Researcher: The target is the ribosome maturation factor RimM from Bacillota, and the binder is a nanobody.
Target sequence: MNRNNLLKILKNCEKNKEIVRIYLKYEDNYYYYIPIKINEEFFLGTEEEDFLLDGYSIRRIKDIKSAEPRDDLTSTIIKEEGLLENLIIPEIDLNSWENIFSSLSKINQNIIIEDEYNEEFWIGKIIDIKRDYILFKHFDADGIWSEEPIKIGYNIVTSITFNSRYVDVFSKYV
Starting nanobody sequence: DVQLVESGGGLVQPGGSLRLSCAASESISRKALMAWYRQGPGEQRELVAVILSKNFIKYADSVKGRFTISRDNAKNMVYLLMSNLRPEDTAVYYCNRLLGGPWGQGTQVTVSS

Backbone model:
Amino acid sequence: MNRNNLLKILKNCEKNKEIVRIYLKYEDNYYYYIPIKINEEFFLGTEEEDFLLDGYSIRRIKDIKSAEPRDDLTSTIIKEEGLLENLIIPEIDLNSWENIFSSLSKINQNIIIEDEYNEEFWIGKIIDIKRDYILFKHFDADGIWSEEPIKIGYNIVTSITFNSRYVDVFSKYV
Amino acid sequence: DVQLVESGGGLVQPGGSLRLSCAASESISRKALMAWYRQGPGEQRELVAVILSKNFIKYADSVKGRFTISRDNAKNMVYLLMSNLRPEDTAVYYCNRLLGGPWGQGTQVTVSS
Repeated sequence: MNRNNLLKILKNCEKNKEIVRIYLKYEDNYYYYIPIKINEEFFLGTEEEDFLLDGYSIRRIKDIKSAEPRDDLTSTIIKEEGLLENLIIPEIDLNSWENIFSSLSKINQNIIIEDEYNEEFWIGKIIDIKRDYILFKHFDADGIWSEEPIKIGYNIVTSITFNSRYVDVFSKYV
Repeated sequence: DVQLVESGGGLVQPGGSLRLSCAASESISRKALMAWYRQGPGEQRELVAVILSKNFIKYADSVKGRFTISRDNAKNMVYLLMSNLRPEDTAVYYCNRLLGGPWGQGTQVTVSS
């Protein structure tokens, strides 16, 4: 799908609060989002699964292969049950990675950062924000924090997740 | 609704291996913690392994070093490779999200000579 058509679909779904099915370039799979904020480079949305709107994701537009609106019974149920009315729209400045991480640091919660091309995953908190990377302190599946922050370059970040059920649950035990 | 169906169980001799599969009816969120559980005869269901990603995995102590959990998001699959099986591994094995919904039928694993 060409970039202009992709952005048109995403912006229309954002305007109409519609579920969009998104296909990513690096895997043969799809995910459902409701777009919240979109520009030329970045996508902010909330993920829909089983009638639950669970957390927020930030993705690069360039990693999206294609998108199509979901116009089925699930979309209708979500609207009629008023599930969108309970959404809190996060204040995220999507103008650059630095601005995105600055906005996220103000939320003061653990986040997930992924490099999906290389199957890298980190969950934890931002320690410092630099021009082209962050320092990030993360924990493992046993809830043990890294001794030292790691350096995460902006160029490898494919996905950020925050305020999701799993992030919130794990955050209580670390 | 995502439905999860377990398969790959069977009868195996002690020391043997089995690979269990968990097929999802549609895409599973990359943020979902996926797990294998098991329930032996007269026992409570217990957690066996949890996976979020390749480098975010936890095993029960009883299976650590013998079992390997993995996921393939492109195929909507979660796997449990069981090696060096013992009679005490005999159970019905279930796949679910870690804080998930209804249980499926599971797949029976029986370790017996």

Modeller: Both the structures and the binding outcomes here are computed from modelled complexes of target and binder; nothing has been measured.

Researcher: Trial 1 puts serine in place of Arg30 in CDR1 and aspartate in place of Asn55 in CDR2. What happens?

Modeller: The pair is predicted to bind more weakly, so the start remains the running best. There, the binder's Arg30 forms salt bridges with the target's Glu27, Glu114 and Glu116, and Asn55 hydrogen-bonds to the backbone of the target's Phe121. The model finds no reliable placement for the variant. Losing a positive charge among three acids probably hurts, but the trial cannot separate the two substitutions.

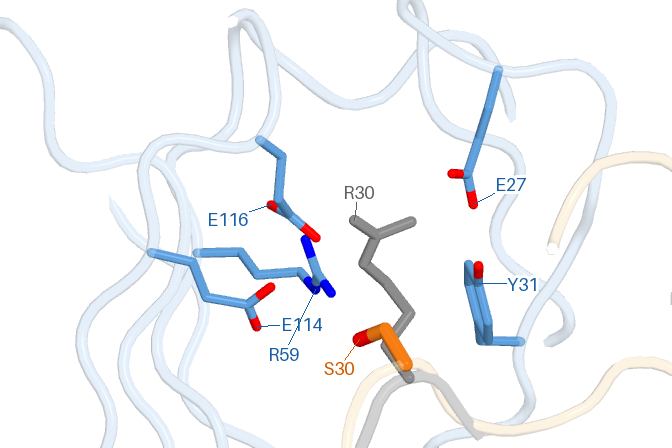
Serine in place of Arg30, laid onto the earlier design's pose: old side chain gray, new one orange, and the target's Glu27, Tyr31, Arg59, Glu114 and Glu116 blue. Here and below, any dashes link polar atoms that lie close in one sampled model; the description keeps to bonds found in a majority of the models.

Researcher: Trial 2 also starts from the original design, with aspartate in place of Ile28 in CDR1 and phenylalanine in place of Leu52 in CDR2. Does either contact surface change?

Modeller: Predicted binding is unchanged, and neither substitution is kept. The contacts do change. Ile28 only grazes the target's Tyr31 and Glu49, while Asp28 rests against its Tyr30. Phe52 keeps Leu52's packing on the target's Phe121 and adds Tyr166. Meanwhile the binder's Ser27 loses hydrogen bonds to Asn29 and to the backbone of Tyr30, and Ser29 loses one to Glu47. Gains and losses may roughly cancel.

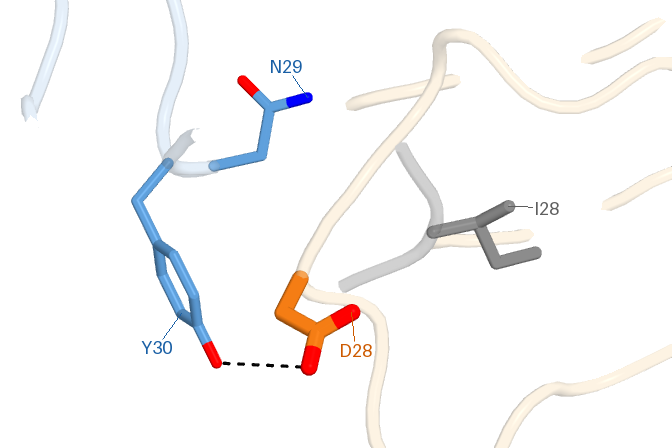
Aspartate in place of Ile28, with the old binder laid onto the new pose and the target's Asn29 and Tyr30 drawn.

Researcher: Trial 3 tests arginine in place of Ser27, in CDR1. How does it fare?

Modeller: It scores level with the running best, which stays as it was. Ser27 hydrogen-bonds to the target's Asn29 and to the backbone of its Tyr30, and also packs on Tyr30. Arg27 keeps both Tyr30 contacts and gives up only the Asn29 bond, which suggests that this one bond counts for little.

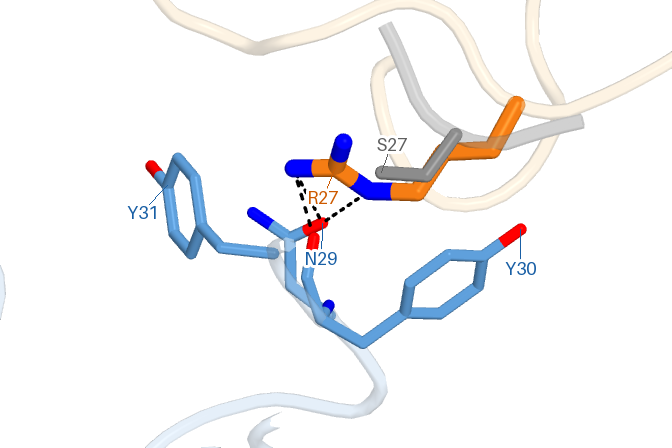
Arginine in place of Ser27, with the target's Asn29, Tyr30 and Tyr31 drawn.

Researcher: In trial 4, alanine goes in place of Ser53, in CDR2. Is the hydroxyl useful there?

Modeller: Apparently not: the substitution is predicted to improve binding and is carried forward. Both side chains pack on the target's Phe121, and the binder's Leu99 gains packing on the target's Arg165. An apolar methyl may simply suit an aromatic neighbour better than a hydroxyl does, though so small a change in contacts explains little.

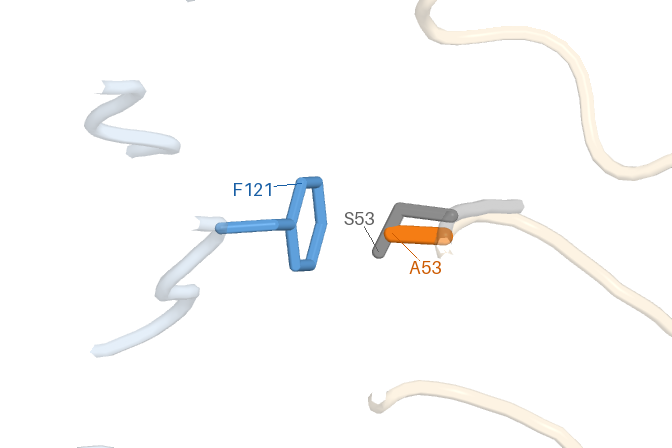
Alanine in place of Ser53, with the target's Phe121 drawn.

Researcher: Trial 5 builds on that with glutamine in place of Lys31 in CDR1 and arginine in place of Leu52 in CDR2. What do they do together?

Modeller: Together they score above the running best, and both are kept. Lys31 has a salt bridge with the target's Glu47, a hydrogen bond to the backbone of Asp54 and packing on Thr161. Gln31 trades the salt bridge for a hydrogen bond to Glu47 and keeps the other two. Arg52 still packs on the target's Phe121 and adds a salt bridge with Glu114. That opposite-charge pairing may help, but neither substitution can take the credit alone.

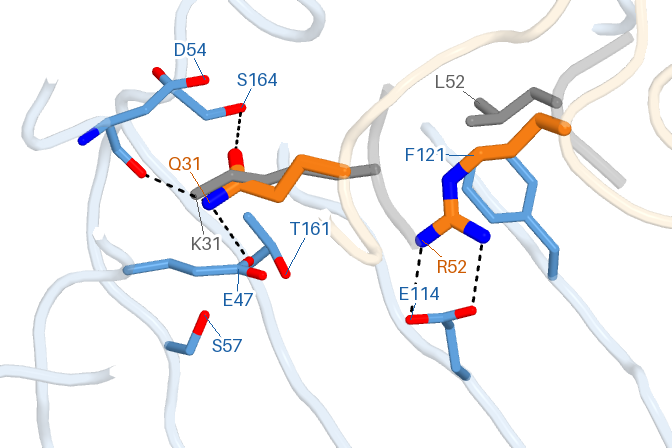
Glutamine in place of Lys31 and arginine in place of Leu52, with the target's Glu47, Asp54, Ser57, Glu114, Phe121, Thr161 and Ser164 drawn.

Researcher: Trial 6 has glycine in place of Ser27 and threonine in place of Asn55. Are those polar contacts needed?

Modeller: The double variant is predicted to bind more weakly, and it is dropped. Gly27, with no side chain, only brushes the target's Asn29 and Tyr30, where Ser27 hydrogen-bonds to both. Thr55 likewise loses Asn55's hydrogen bond to the backbone of Phe121. The lost polar contacts are a likely cause, in unknown shares.

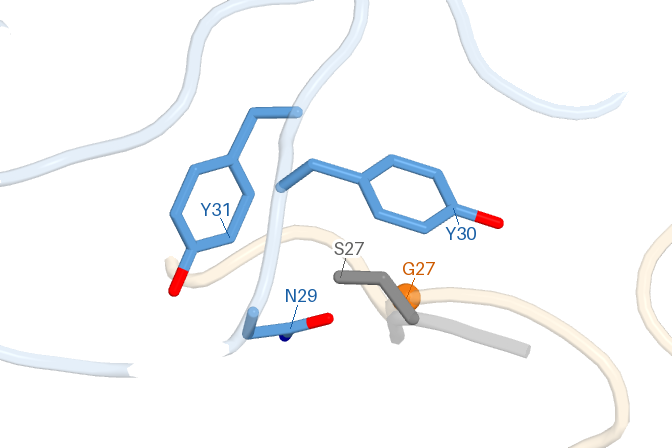
Glycine in place of Ser27, with the target's Asn29, Tyr30 and Tyr31 drawn.

Researcher: Trial 7 swaps one large apolar side chain for another: leucine in place of Phe56, in CDR2. Does it hold?

Modeller: No, predicted binding is reduced by a large margin, and the running best keeps Phe56. That ring packs on the target's Phe121, Ile123, Asp140, Ala141 and Phe170. With leucine the model offers no trustworthy pose. Leucine is smaller and not aromatic, so it probably fills this site less well.

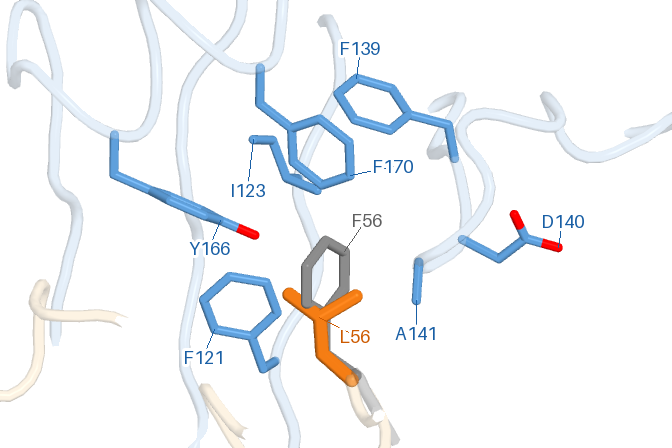
Leucine in place of Phe56, with the target's Phe121, Ile123, Phe139, Asp140, Ala141, Tyr166 and Phe170 drawn.

Researcher: Trial 8 puts phenylalanine in place of Ser27 and leucine in place of Arg52. More apolar surface on both loops, then?

Modeller: Yes, yet the pair scores below the running best and is not kept. Phe27 packs on the target's Asn29, Tyr30 and Tyr31 but makes neither of Ser27's hydrogen bonds. Leu52 still packs on Phe121 and loses the salt bridge with Glu114. The missing polar contacts may outweigh the added packing; which position matters more is unresolved.

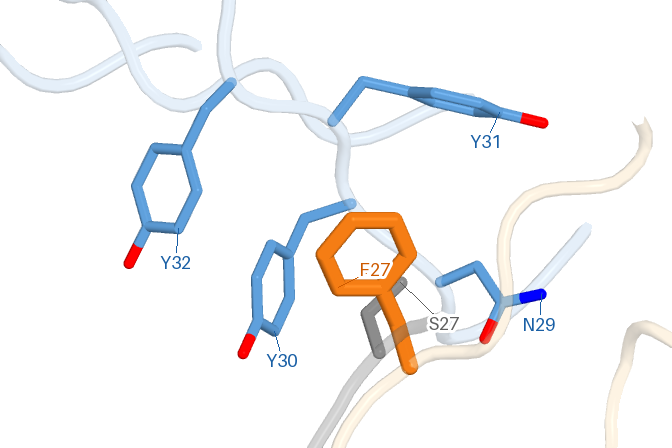
Phenylalanine in place of Ser27, with the target's Asn29, Tyr30, Tyr31 and Tyr32 drawn.

Researcher: And tyrosine in place of Gln31, in trial 9?

Modeller: This substitution is predicted to impair binding severely, so Gln31 stays. Gln31 hydrogen-bonds to the target's Glu47 and to the backbone of Asp54, and packs on Thr161. Tyr31 gets no dependable placement. A bulky aromatic ring may not fit where glutamine does.

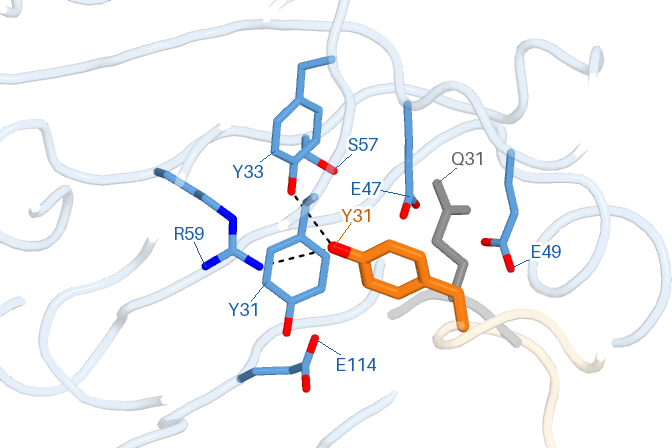
Tyrosine in place of Gln31, with the target's Tyr31, Tyr33, Glu47, Glu49, Ser57, Arg59 and Glu114 drawn.

Researcher: Trial 10 tries arginine in place of Gln31. Does a positive charge do any better?

Modeller: It matches the running best without passing it, so glutamine remains. Arg31 forms a salt bridge with the target's Glu47 and packs on Tyr31, but sits near the like charge of Arg59. The whole pose shifts: the binder's Lys54 gains a salt bridge with Glu120, while Ser27 loses its Tyr30 contacts. Attraction and repulsion may be offsetting each other.

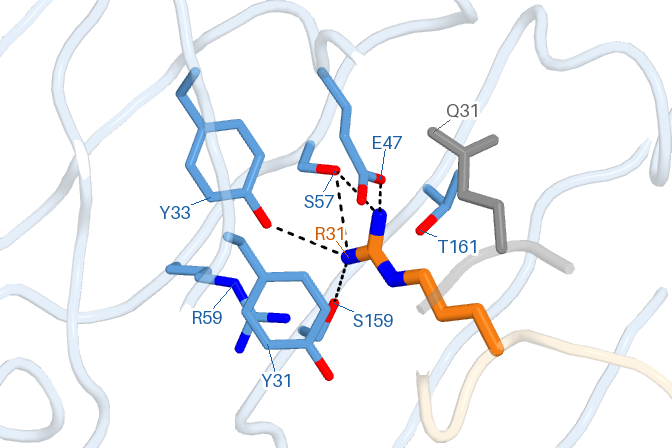
Arginine in place of Gln31, with the target's Tyr31, Tyr33, Glu47, Ser57, Arg59, Ser159 and Thr161 drawn.

Researcher: Trial 11 combines aspartate in place of Asn55 with isoleucine in place of Leu98, in CDR3. Where does that land?

Modeller: Predicted binding is about the same, and the running best stands. Asp55 loses the hydrogen bond to the backbone of the target's Phe121 and merely skims Ala141. Leu98 touches Tyr166 lightly, and Ile98 has no lasting contact. Since contacts are mostly lost, they do not explain why the score holds.

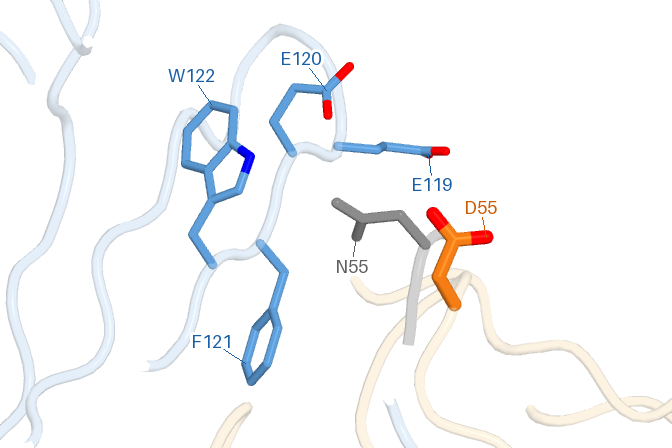
Aspartate in place of Asn55, with the target's Glu119, Glu120, Phe121 and Trp122 drawn.

Researcher: For trial 12, threonine replaces both Ser27 and Leu99, the latter in CDR3. What changes?

Modeller: The pair is predicted to diminish binding and is set aside. Thr27 packs on the target's Asn29 but loses Ser27's hydrogen bonds and its Tyr30 contact. Thr99 keeps packing on Arg165 and Tyr166 but loses Val169, along with the hydrogen bond from the binder's backbone to Arg165. Threonine is smaller and more polar than leucine, which may weaken the apolar contact, but position 27 could be equally to blame.

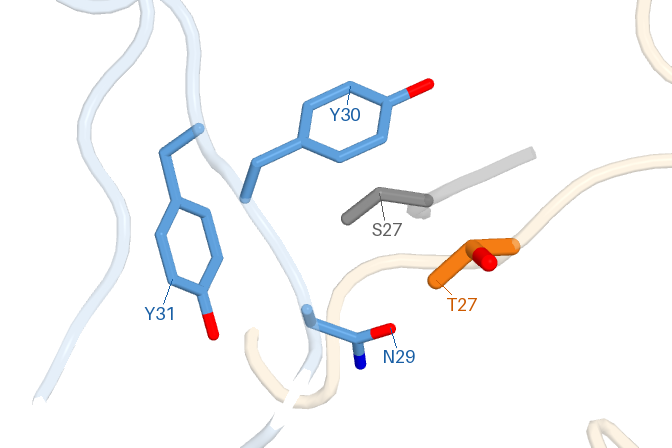
Threonine in place of Ser27, with the target's Asn29, Tyr30 and Tyr31 drawn.

Researcher: Trial 13 places lysine in place of Ser29, in CDR1, and histidine in place of Asn55. Could lysine use the nearby acids?

Modeller: Not in this model: the double variant scores below the running best, which is retained. Ser29 hydrogen-bonds to the target's Glu47 and, through its backbone, to Glu49. Lys29 only skirts these residues, and His55 just reaches Glu120 instead of bonding to the backbone of Phe121. The pose shifts too, and the binder's Arg30 loses packing on Tyr31. Lysine's greater length may disturb the loop, though histidine could contribute.

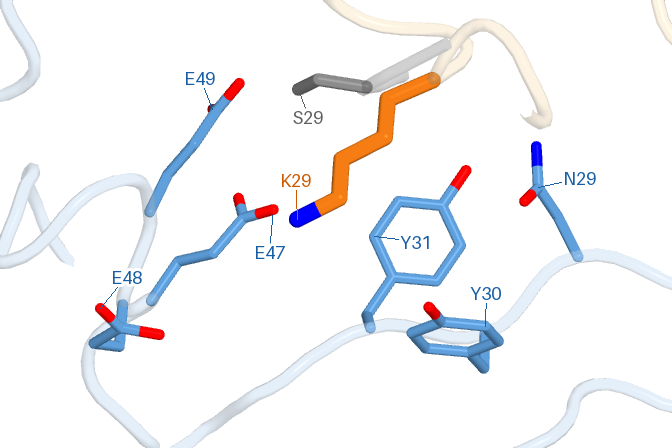
Lysine in place of Ser29, with the old binder laid onto the new pose and the target's Asn29, Tyr30, Tyr31, Glu47, Glu48 and Glu49 drawn.

Researcher: Trial 14 has leucine in place of Ala32, in CDR1, and proline in place of Phe56. And the outcome?

Modeller: The pair is predicted to bind far more weakly, so neither is adopted. Ala32 makes only slight contact with the target's Tyr166, whereas Phe56 packs on five target residues. Neither new side chain can be placed with confidence. Losing the aromatic ring is a plausible cause, but Leu32 may share in it.

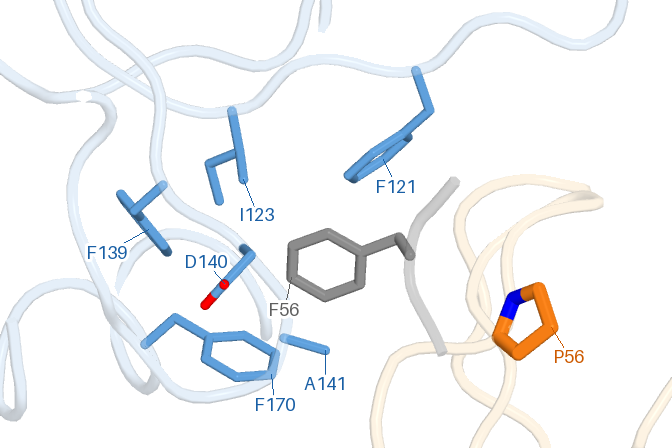
Proline in place of Phe56, laid onto the earlier design's pose, with the target's Phe121, Ile123, Phe139, Asp140, Ala141 and Phe170 drawn.

Researcher: Trial 15 shortens an apolar side chain: alanine in place of Leu33, in CDR1. What does the model say?

Modeller: The substitution is predicted to boost binding, and Ala33 joins the running best. Leu33 packs on the target's Tyr166 and Phe170, with a backbone hydrogen bond to Tyr166; Ala33 keeps only the Tyr166 packing. Elsewhere, the binder's Arg52 gains packing on Tyr166 and Phe56 on Phe139, while Leu99 loses Tyr166. The smaller side chain may leave room for its neighbours.

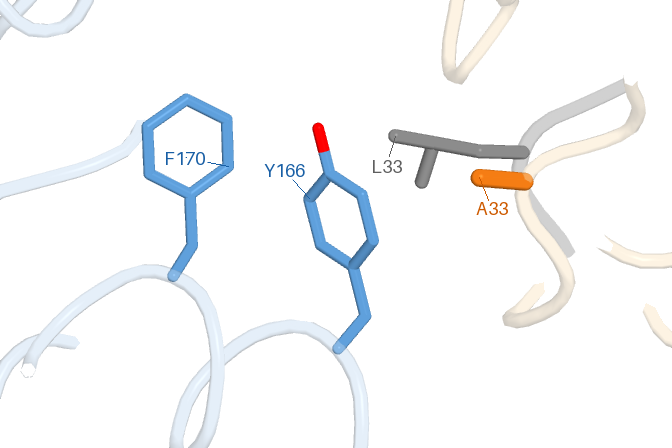
Alanine in place of Leu33, with the target's Tyr166 and Phe170 drawn.

Researcher: Trial 16 puts serine in place of Ala32 and leucine in place of Arg52. Does position 52 tolerate the return to leucine?

Modeller: In this setting, yes: the pair scores above the running best, and both are carried forward. Ala32 has no lasting contact, while Ser32 hydrogen-bonds to the target's Glu49 and packs on Tyr166. Arg52 packs on Phe121 and Tyr166; Leu52 packs on Phe121 and Phe170. Ala33 also gains packing on Phe170. Serine's new polar contact may help, but the two effects are not separated.

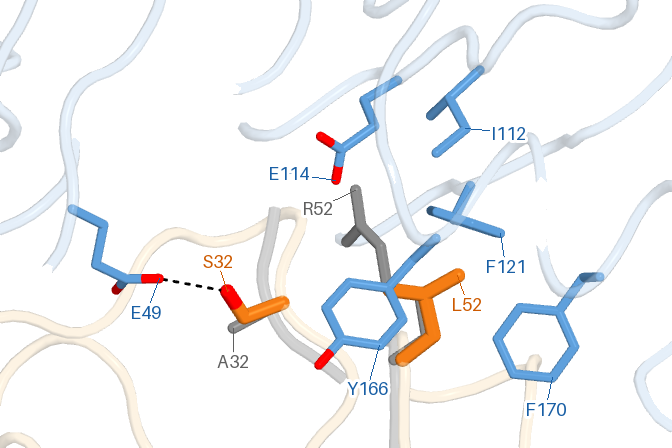
Leucine in place of Arg52 and serine in place of Ala32, with the target's Glu49, Ile112, Glu114, Phe121, Tyr166 and Phe170 drawn.

Researcher: Which design is the overall best?

Modeller: The one from trial 16, predicted to bind far more tightly than the start. It carries Gln31, Ser32, Ala33 and Ala53, with position 52 back to its original leucine.
Final nanobody sequence: DVQLVESGGGLVQPGGSLRLSCAASESISRQSAMAWYRQGPGEQRELVAVILAKNFIKYADSVKGRFTISRDNAKNMVYLLMSNLRPEDTAVYYCNRLLGGPWGQGTQVTVSS

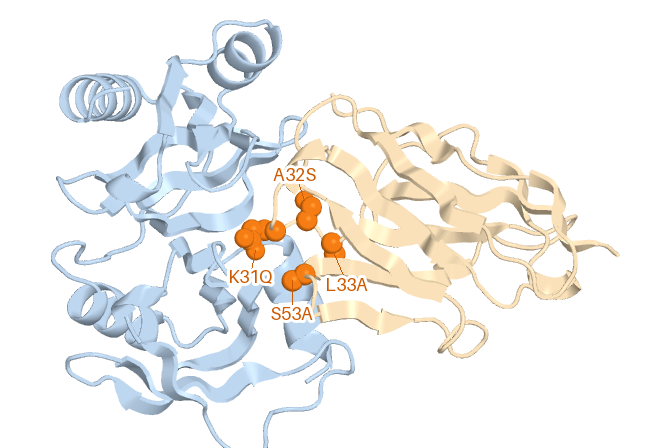
The whole final complex, target pale blue and binder pale orange, with the side chains that differ from the start as orange spheres.

Researcher: So what does this target want from a binder?

Modeller: The predictions favor an aromatic anchor at position 56, set among the target's Phe121, Ile123, Phe139, Ala141 and Phe170. Leucine alone fails badly there, and proline fails in company. Around it, small side chains do well: alanine at 53 and at 33 each helps on its own. Position 52 accepts leucine, phenylalanine or arginine, depending on its surroundings.

In CDR1, the predictions favor keeping Arg30 amid the target's acids, although its only test came paired. Position 31 suits glutamine, tolerates arginine and should avoid tyrosine. At 27, serine or arginine keeps the contacts with Tyr30; glycine, phenylalanine and threonine all appear in weaker pairs. Small polar serines look suitable at 29 and 32, again on paired evidence.

Asn55 is a sensible choice for its bond to the backbone of Phe121, but aspartate there once held level, so the need is uncertain. Leucine at 99 also seems safer than threonine, with the same caution.